# Side chain by side chain: a minibinder for a DUF1553 protein

The target was a bacterial DUF1553 domain-containing protein.

Target sequence: MREGGPTPEDRIVFAFRIATARRPDSHELAVLVKAFRKRLEAYRRDADAAQNLVSVGEAPRDSSLDVVELAAYTIVANIILNLDETITKS

Starting minibinder: DERELRFGAVRARLERENGRVLAYLNVPAEDEDSKDVRIATVESLEEALRRVERRIRRIFRLGERLARQ

This is the structural model for those sequences.
Amino acid sequence: MREGGPTPEDRIVFAFRIATARRPDSHELAVLVKAFRKRLEAYRRDADAAQNLVSVGEAPRDSSLDVVELAAYTIVANIILNLDETITKS
Amino acid sequence: DERELRFGAVRARLERENGRVLAYLNVPAEDEDSKDVRIATVESLEEALRRVERRIRRIFRLGERLARQ
């Protein structure tokens, strides 16, 4: 995929739908986008922290990815995957 | 009887209760606060560690998909 990616909002909606099988409402999306922007800004100021986050799990398969963006999106992924409805316990 | 594990900025906590192991993952919340979310209740420490590792792996894979899209 050579095109510029969709907006962070679009990407977050897509990931949310993958994890939950529904679209986020406006409040949920705002929370996730705010978390993304906050982390993106923080990692821009501290690239070592971003590198540390992304290097702890499985090594990234695509070394062309922006480490700061990857770190911020990983924080958002943590939030999405731990919503009550995505946890297997009921 | 509690043990904390770290995977970079992602923290997990294991707690023993009535012969079972409860696994928690620390998740960012609004602003700077975070909370522990229970992700599994299992019979052994070994299974709890597998569940935590699998969850962490899913998180990093989804983050990569988000960054790549």
């Amino acid at each position: 995929m050579r095109e510029g990616g969709p907006t962070p909002e679009d990407r977050i909606v897509f990931a949310f739908r993958i994890a939950t099988a529904r679209r986020p409402d406006s409040h949920e999306l705002a929370v996730l986008v705010k978390a993304f922007r906050k982390r993106l800004e923080a990692y821009r100021r501290d690239a070592d922290a971003a590198q540390n986050l992304v290097s702890v799990g499985e090594a990234p398969r695509d070394s062309s990815l922006d480490v700061v963006e990857l770190a911020a999106y990983t924080i958002v992924a943590n939030i999405i995957l731990n919503l009550d409805e995505t946890i297997t316990k009921s | 009887d509690e043990r904390e594990l770290r995977f970079g900025a992602v923290r997990a906590r294991l707690e023993r209760e009535n012969g079972r192991v409860l696994a928690y993952l620390n998740v960012p919340a609004e602003d700077e606060d975070s909370k522990d979310v229970r992700i599994a209740t299992v019979e052994s420490l070994e299974e709890a560690l597998r569940r935590v590792e699998r969850r962490i792996r899913r998180i990093f894979r989804l983050g990569e998909r988000l960054a790549r899209q």

All structures and binding outcomes here were computational predictions, and none was measured.

## The interface helix and the loops

The first design, Asp31Trp/Leu66Asn, was far less likely to bind than the start, by the model. Binder Leu66, in the helix, had rested against target Arg11, Ile12, Ala15 and Tyr73, while the backbone of loop residue Asp31 had hydrogen-bonded to target Lys38. The variant could not be placed reliably. A polar asparagine may have suited that largely nonpolar patch poorly, though the bulky tryptophan could also have been responsible.

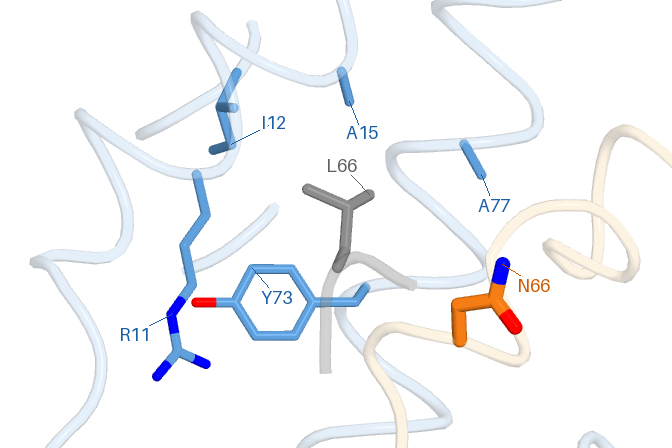
Leu66Asn laid onto the earlier pose, with the old side chain in gray, the new one in orange, and target Arg11, Ile12, Ala15, Tyr73 and Ala77 in blue. Only one of the repeated predictions is pictured each time, with dashes for its possible hydrogen bonds; the discussion ignores those that don't recur across predictions.

Arg38Leu, in the binder's fourth strand, left the predicted chance of binding about the same. Arginine and leucine each only grazed target Ile87, so there was probably little to gain or lose. The starting sequence remained the running best.

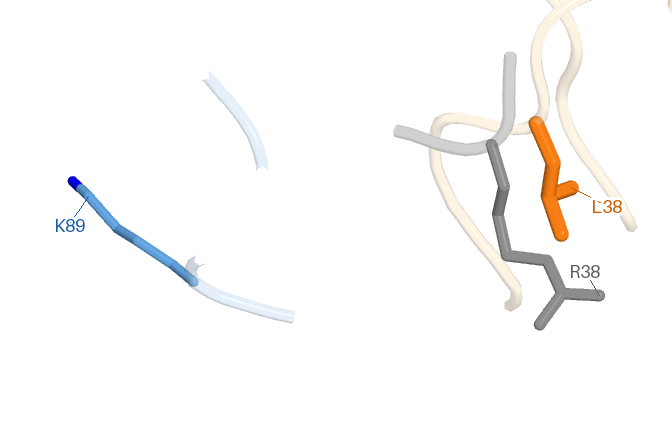
Arg38Leu on the binder, shown with target Lys89.

With the loop replacement Ala9Gly, the design was expected to be a stronger binder, and it became the running best. Alanine had leaned on target Leu53, whereas glycine formed a backbone-to-backbone hydrogen bond with it. Glycine can adopt conformations that other residues disfavor, which may have let the two main chains line up.

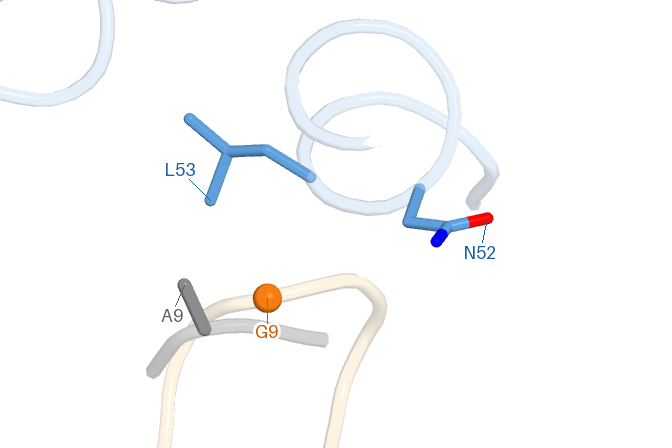
Ala9Gly beside target Asn52 and Leu53.

## The fourth strand

Adding Thr41Val made the design neither more nor less likely to bind, by the model, and it was not kept. Neither threonine nor the similarly shaped valine held a steady contact with the target. Elsewhere, binder Phe7 lost its packing against target Val56, at no evident cost.

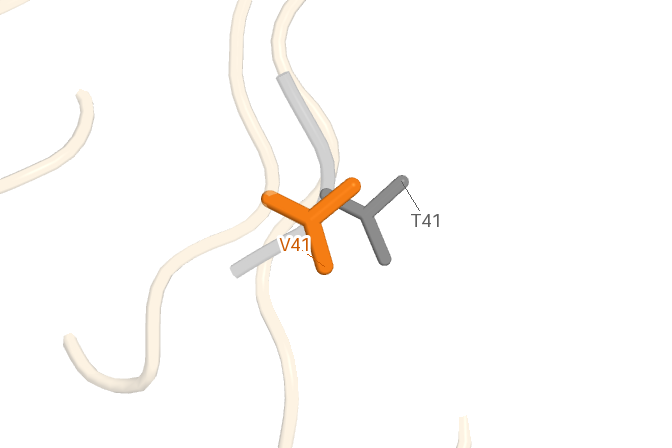
Thr41Val, with no target residue near enough to draw.

Val37Asn was expected to give a stronger binder and joined Gly9 in the running best. Valine had only brushed target Asn82 and Ile87, but asparagine settled against Asn82, plausibly a better partner for a polar amide.

The pose shifted too. Binder Val10 and Arg55 gained packing against target Val56 and Leu81, respectively, and binder Asp31 formed a salt bridge with target Arg39. In exchange, binder Asn26 lost its backbone hydrogen bond to target Asn78, and binder Val27 left target Ile79 and Asn82. The benefit may have come from this wider rearrangement as much as from the local contact.

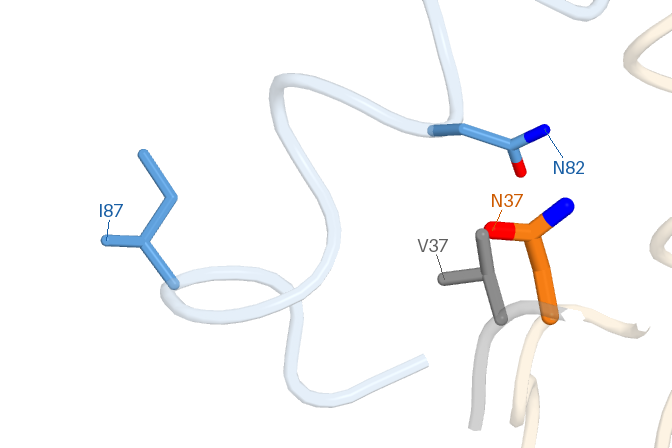
Val37Asn with target Asn82 and Ile87.

Arg38Leu came up again on this new background and was about as likely to bind as the running best, by the model. A glancing contact with target Glu85 gave way to one with Ile87. Binder Arg55 also lost its salt bridge to target Glu85, suggesting that this charge pair contributed little. Arg38 stayed.

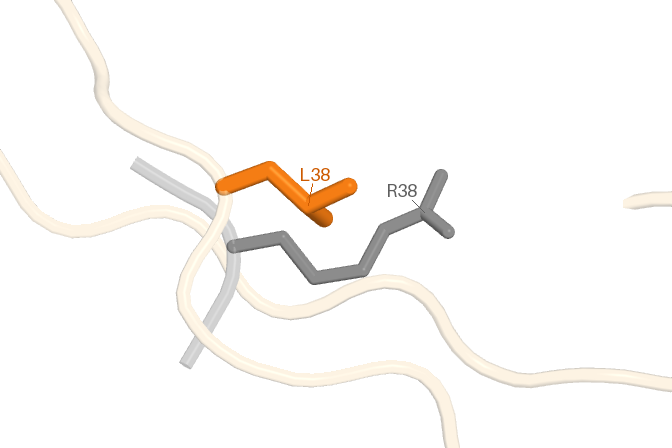
Arg38Leu in the Asn37 background, with no target residue close enough to show.

## Along the helix

The model made Phe60Leu less likely to bind, so it was dropped. The binder's phenylalanine had spread across target Leu53, Val54, Val56, Gly57 and Thr74, and leucine reached only Val56. Binder Pro28 also came away from target Arg39 and Ile75, and a new salt bridge from binder Glu64 to target Arg61 did not make up the difference. This patch seemed to need the breadth of the ring as well as its hydrophobicity.

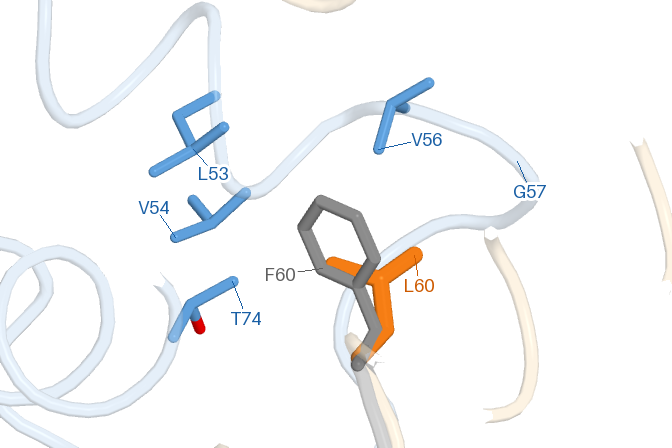
Phe60Leu with target Leu53, Val54, Val56, Gly57 and Thr74.

One helical turn along, Gly63Phe was expected to make a far weaker binder and was rejected. Glycine had sat in faint contact with target Leu70, Tyr73, Thr74 and Ala77, and with phenylalanine no dependable pose emerged. The two helices probably approached too closely here to admit a large ring.

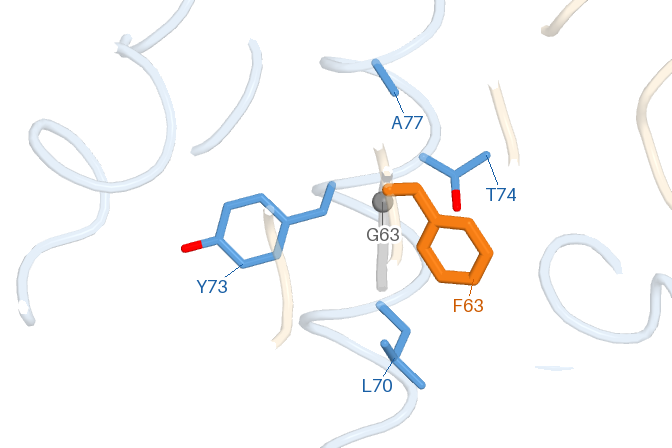
Gly63Phe with target Leu70, Tyr73, Thr74 and Ala77.

Leu66Ile brought no real change in expected binding strength, and leucine was retained. Isoleucine still lay against target Arg11, Ala15 and Tyr73, but gave up Ile12, Ala77 and the backbone hydrogen bond to Arg11. The salt bridge between binder Arg55 and target Glu85 also disappeared again. A similarly sized hydrophobic side chain apparently covered enough of the patch.

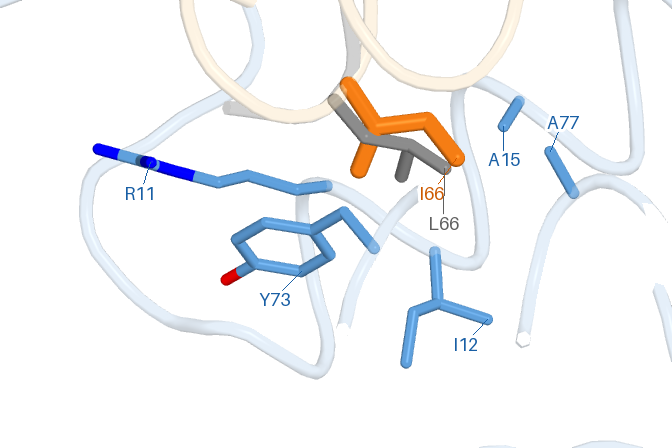
Leu66Ile among target Arg11, Ile12, Ala15, Tyr73 and Ala77.

The design carrying Arg55Tyr was far less likely to bind, by the model, and was set aside. Arginine had packed against target Leu81, hydrogen-bonded to its backbone and to Asn82, and paired with Glu85. Tyrosine kept the packing and hydrogen bonds, added a bond to the Asn82 backbone, and lay against Glu85 without a salt bridge. Farther off, binder Asp31 gained a salt bridge to target Lys38, while binder Pro28 lost target Arg39 and Ile75.

The local contacts did not explain so large a drop, since the Glu85 bridge had been lost harmlessly before. The rigid ring may have disturbed how the Pro28 loop sat.

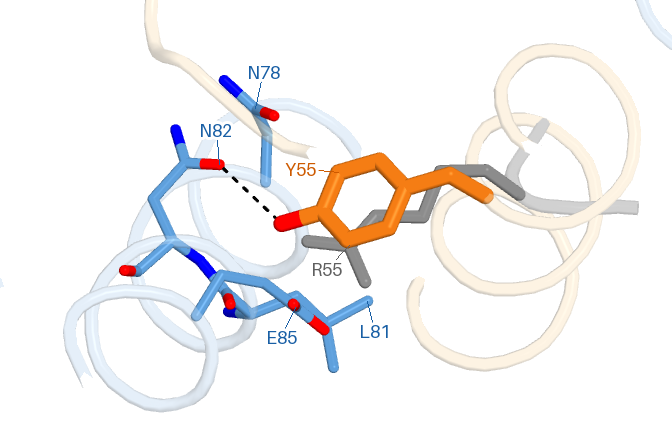
Arg55Tyr with target Asn78, Leu81, Asn82 and Glu85.

## Around the target's central helix

Val27Gln, in a binder loop, was expected to be a much weaker binder and went no further. Valine had rested on target Asn78, and the longer, polar glutamine lay on Ile79 instead. Binder Val10 lost target Val56, and binder Asp31 lost its salt bridge to target Arg39. New contacts from binder Ile59, Glu64 and Ala67 to target Ala77, Arg61 and Leu65, respectively, did not compensate. The compact valine may have helped to seat the whole binder.

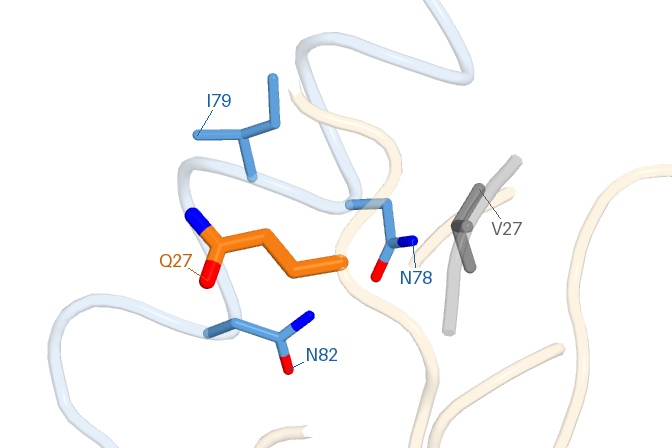
Val27Gln, with the old binder laid onto the new pose, near target Asn78, Ile79 and Asn82.

Combining two earlier replacements as Arg38Leu/Thr41Val left the modelled likelihood of binding essentially unchanged. Position 38 again traded a light touch on target Glu85 for one on Ile87, and position 41 made no lasting contact. Both appeared peripheral, and neither replacement was carried forward.

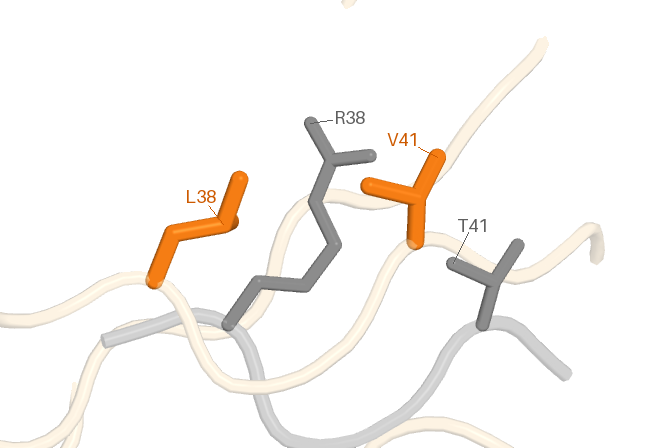
Arg38Leu/Thr41Val, with no target residue within drawing range.

Gly63Ala was expected to bind about as well as the running best, which kept its glycine. The added methyl group turned a faint contact with target Thr74 into real packing. Set beside the phenylalanine result, this suggested room for a small side chain but little reward for filling it.

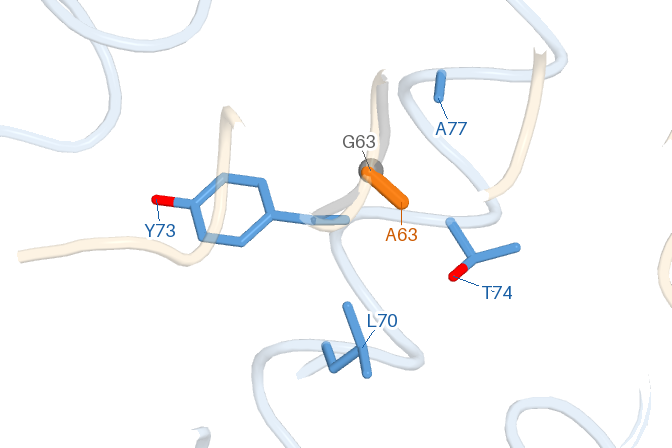
Gly63Ala facing target Leu70, Tyr73, Thr74 and Ala77.

## The end and middle of the binder helix

By the model, Glu32Pro/Arg68Asn was more likely to bind, and both replacements entered the running best. The contacts offered no clear reason. Loop position 32 had no steady target partner before or after, and asparagine at the helix end lay against target Leu65 as arginine had. Proline might have stiffened the loop, or the shorter asparagine might have fitted the edge better, but neither was tested alone.

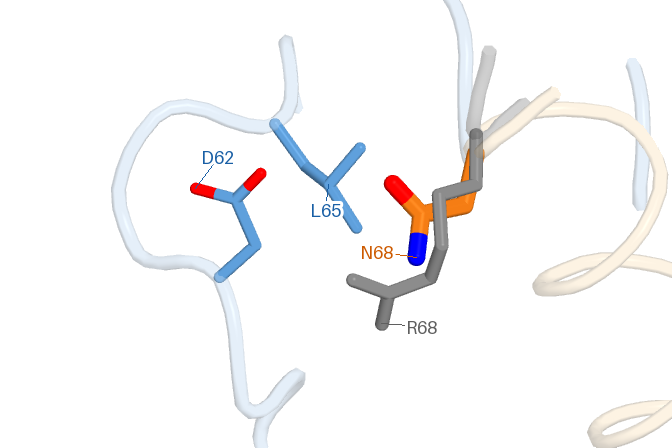
Arg68Asn with target Asp62 and Leu65.

Ile59Val/Arg65Leu was expected to be neither a stronger nor a weaker binder and was not adopted. Valine preserved isoleucine's packing against target Asn78 and Leu81. Leucine settled onto target Phe14 and Ile18, which arginine had only skimmed, and binder Leu62 picked up target Ile80. The added hydrophobic contact brought no net benefit, although a gain at one position could have hidden a loss at the other.

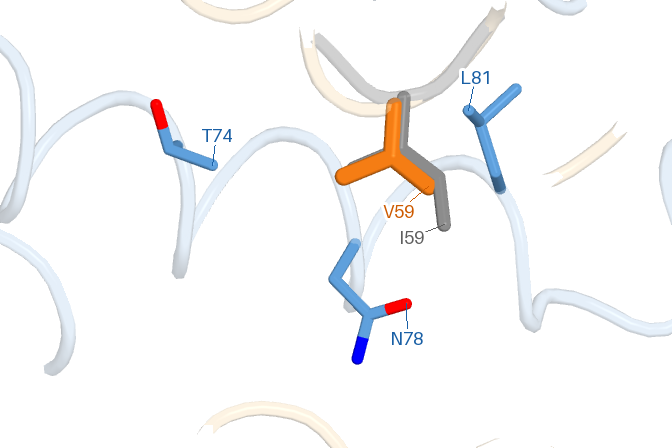
Ile59Val with target Thr74, Asn78 and Leu81.

Pro28Met/Ile59Lys made binding far less likely in the model and was discarded. Binder Pro28 had nestled against target Arg39 and Ile75, and binder Ile59 against target Asn78 and Leu81, but the variant had no trustworthy placement. Burying a lysine's charge beside Leu81 could have been costly, as could freeing the loop from proline's constraint. The paired design could not separate these effects.

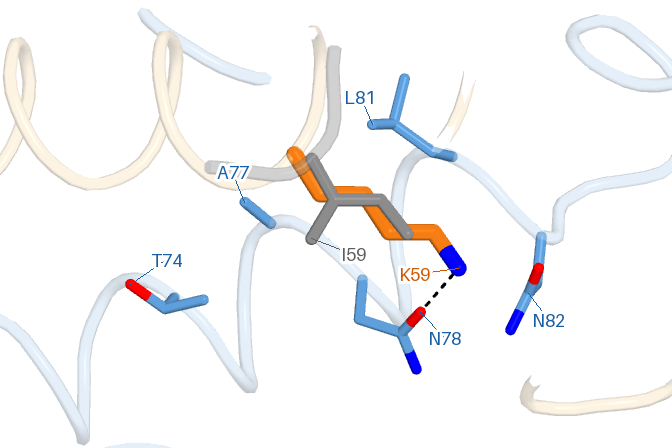
Ile59Lys with target Thr74, Ala77, Asn78, Leu81 and Asn82.

## The acidic loop and the strand beyond it

Shortening a binder loop residue with Glu30Asp left expected binding about where it was. Both side chains carried a negative charge and made only passing contact with target Ala49 and Asn52, so length probably mattered little. The running best kept Glu30.

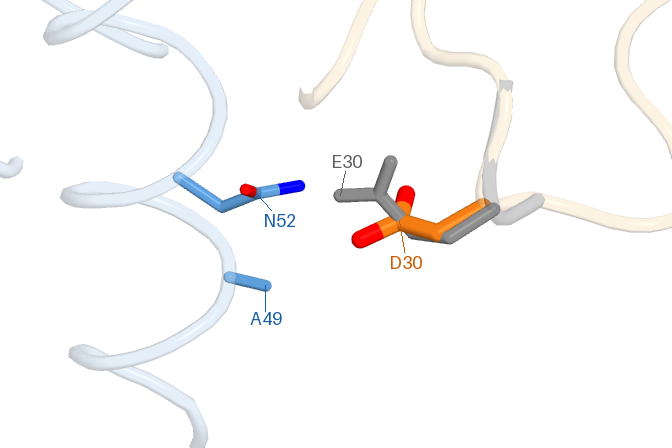
Glu30Asp near target Ala49 and Asn52.

Arg38Tyr/Ile59Thr was expected to be a weaker binder and was not retained. Tyrosine removed a positive charge from beside target Lys89 and packed against Ile87, both seemingly helpful changes. In the helix, threonine kept target Asn78 and gained Ala77 but lost Leu81. Since position 38 had tolerated leucine, and position 59 the similarly shaped valine, threonine's polarity was a plausible cause, though it was not isolated.

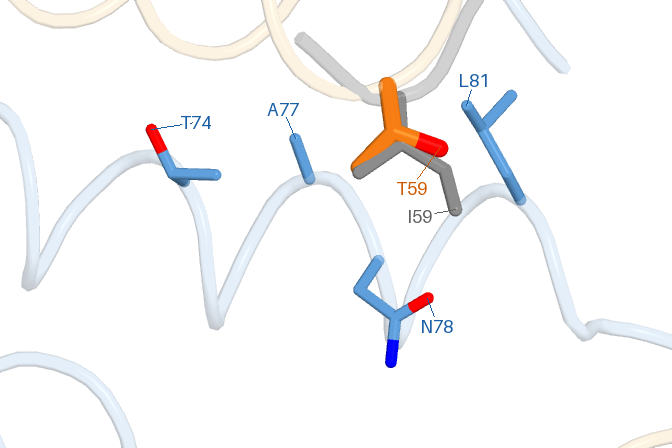
Ile59Thr with target Thr74, Ala77, Asn78 and Leu81.

With Asp31Ala/Ile39Val, the design was less likely to bind, by the model, and the running best stood. Binder Asp31 had formed a salt bridge with target Arg39, which the short, uncharged alanine hardly reached. The binder's own position 39 had no steady target contact in either form. The lost charge pair was the simplest explanation, but valine could also have altered the binder's internal packing.

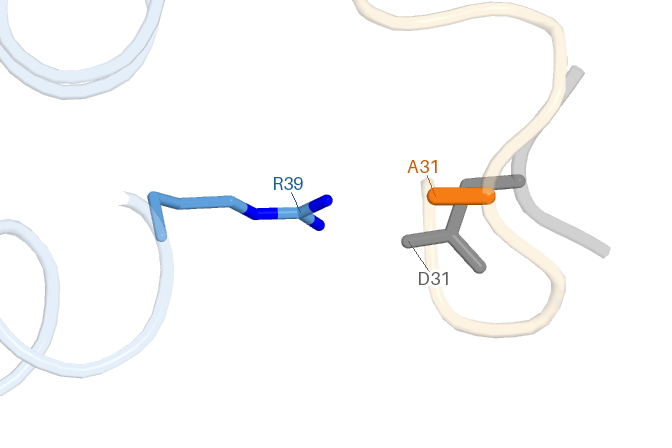
Asp31Ala beside target Arg39.

## The whole interface

The best design overall carried Ala9Gly/Glu32Pro/Val37Asn/Arg68Asn. It was expected to be a far stronger binder than the start, and its interface was predicted with confidence.

Final sequence: DERELRFGGVRARLERENGRVLAYLNVPAEDPDSKDNRIATVESLEEALRRVERRIRRIFRLGERLANQ

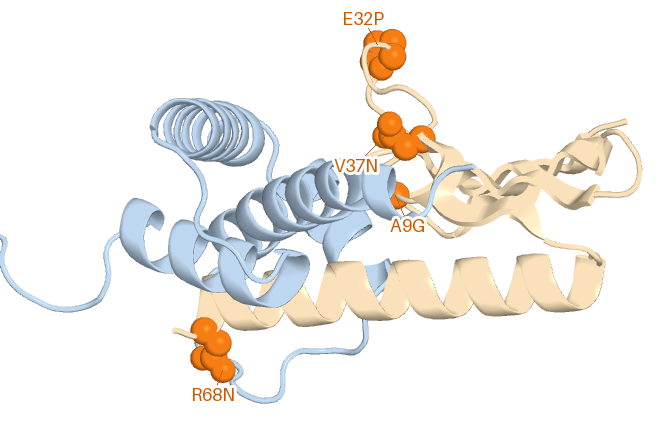
The final complex, with the target in pale blue, the binder in pale orange and the side chains that differ from the start as orange spheres.

The predictions favored a binder helix with a well-fitted hydrophobic face. That meant a broad aromatic ring at position 60 for the target patch around Leu53 and Val56, and a nonpolar branched residue at 59 beside target Leu81. Leucine or isoleucine served at 66 against target Arg11, Ala15 and Tyr73, with glycine or alanine at 63. Binder Leu62 also packed along this face, although it was never varied.

Around the helix, the model preferred arginine to tyrosine at binder position 55 and asparagine to valine at 37, with both preferred residues hydrogen-bonding to target Asn82 in the final complex. The favored loop kept a compact Val27 on target Asn78, Pro28 on target Arg39 and Ile75, and an acidic Asp31 paired with target Arg39, though the evidence for Pro28 and Asp31 came from double replacements. Binder Gly9 helped when introduced, even though its hydrogen bond was not among the final contacts, and Pro32 and Asn68 were supported only as a pair.

The replacements at binder positions 30 and 41, and leucine at 38, made little difference. The predictions argued against bulk at 63, trading the ring at 60 for a smaller side chain, and a longer polar residue at 27. More tentatively, they disfavored polar or charged side chains at 59 and 66 and removing the negative charge at 31.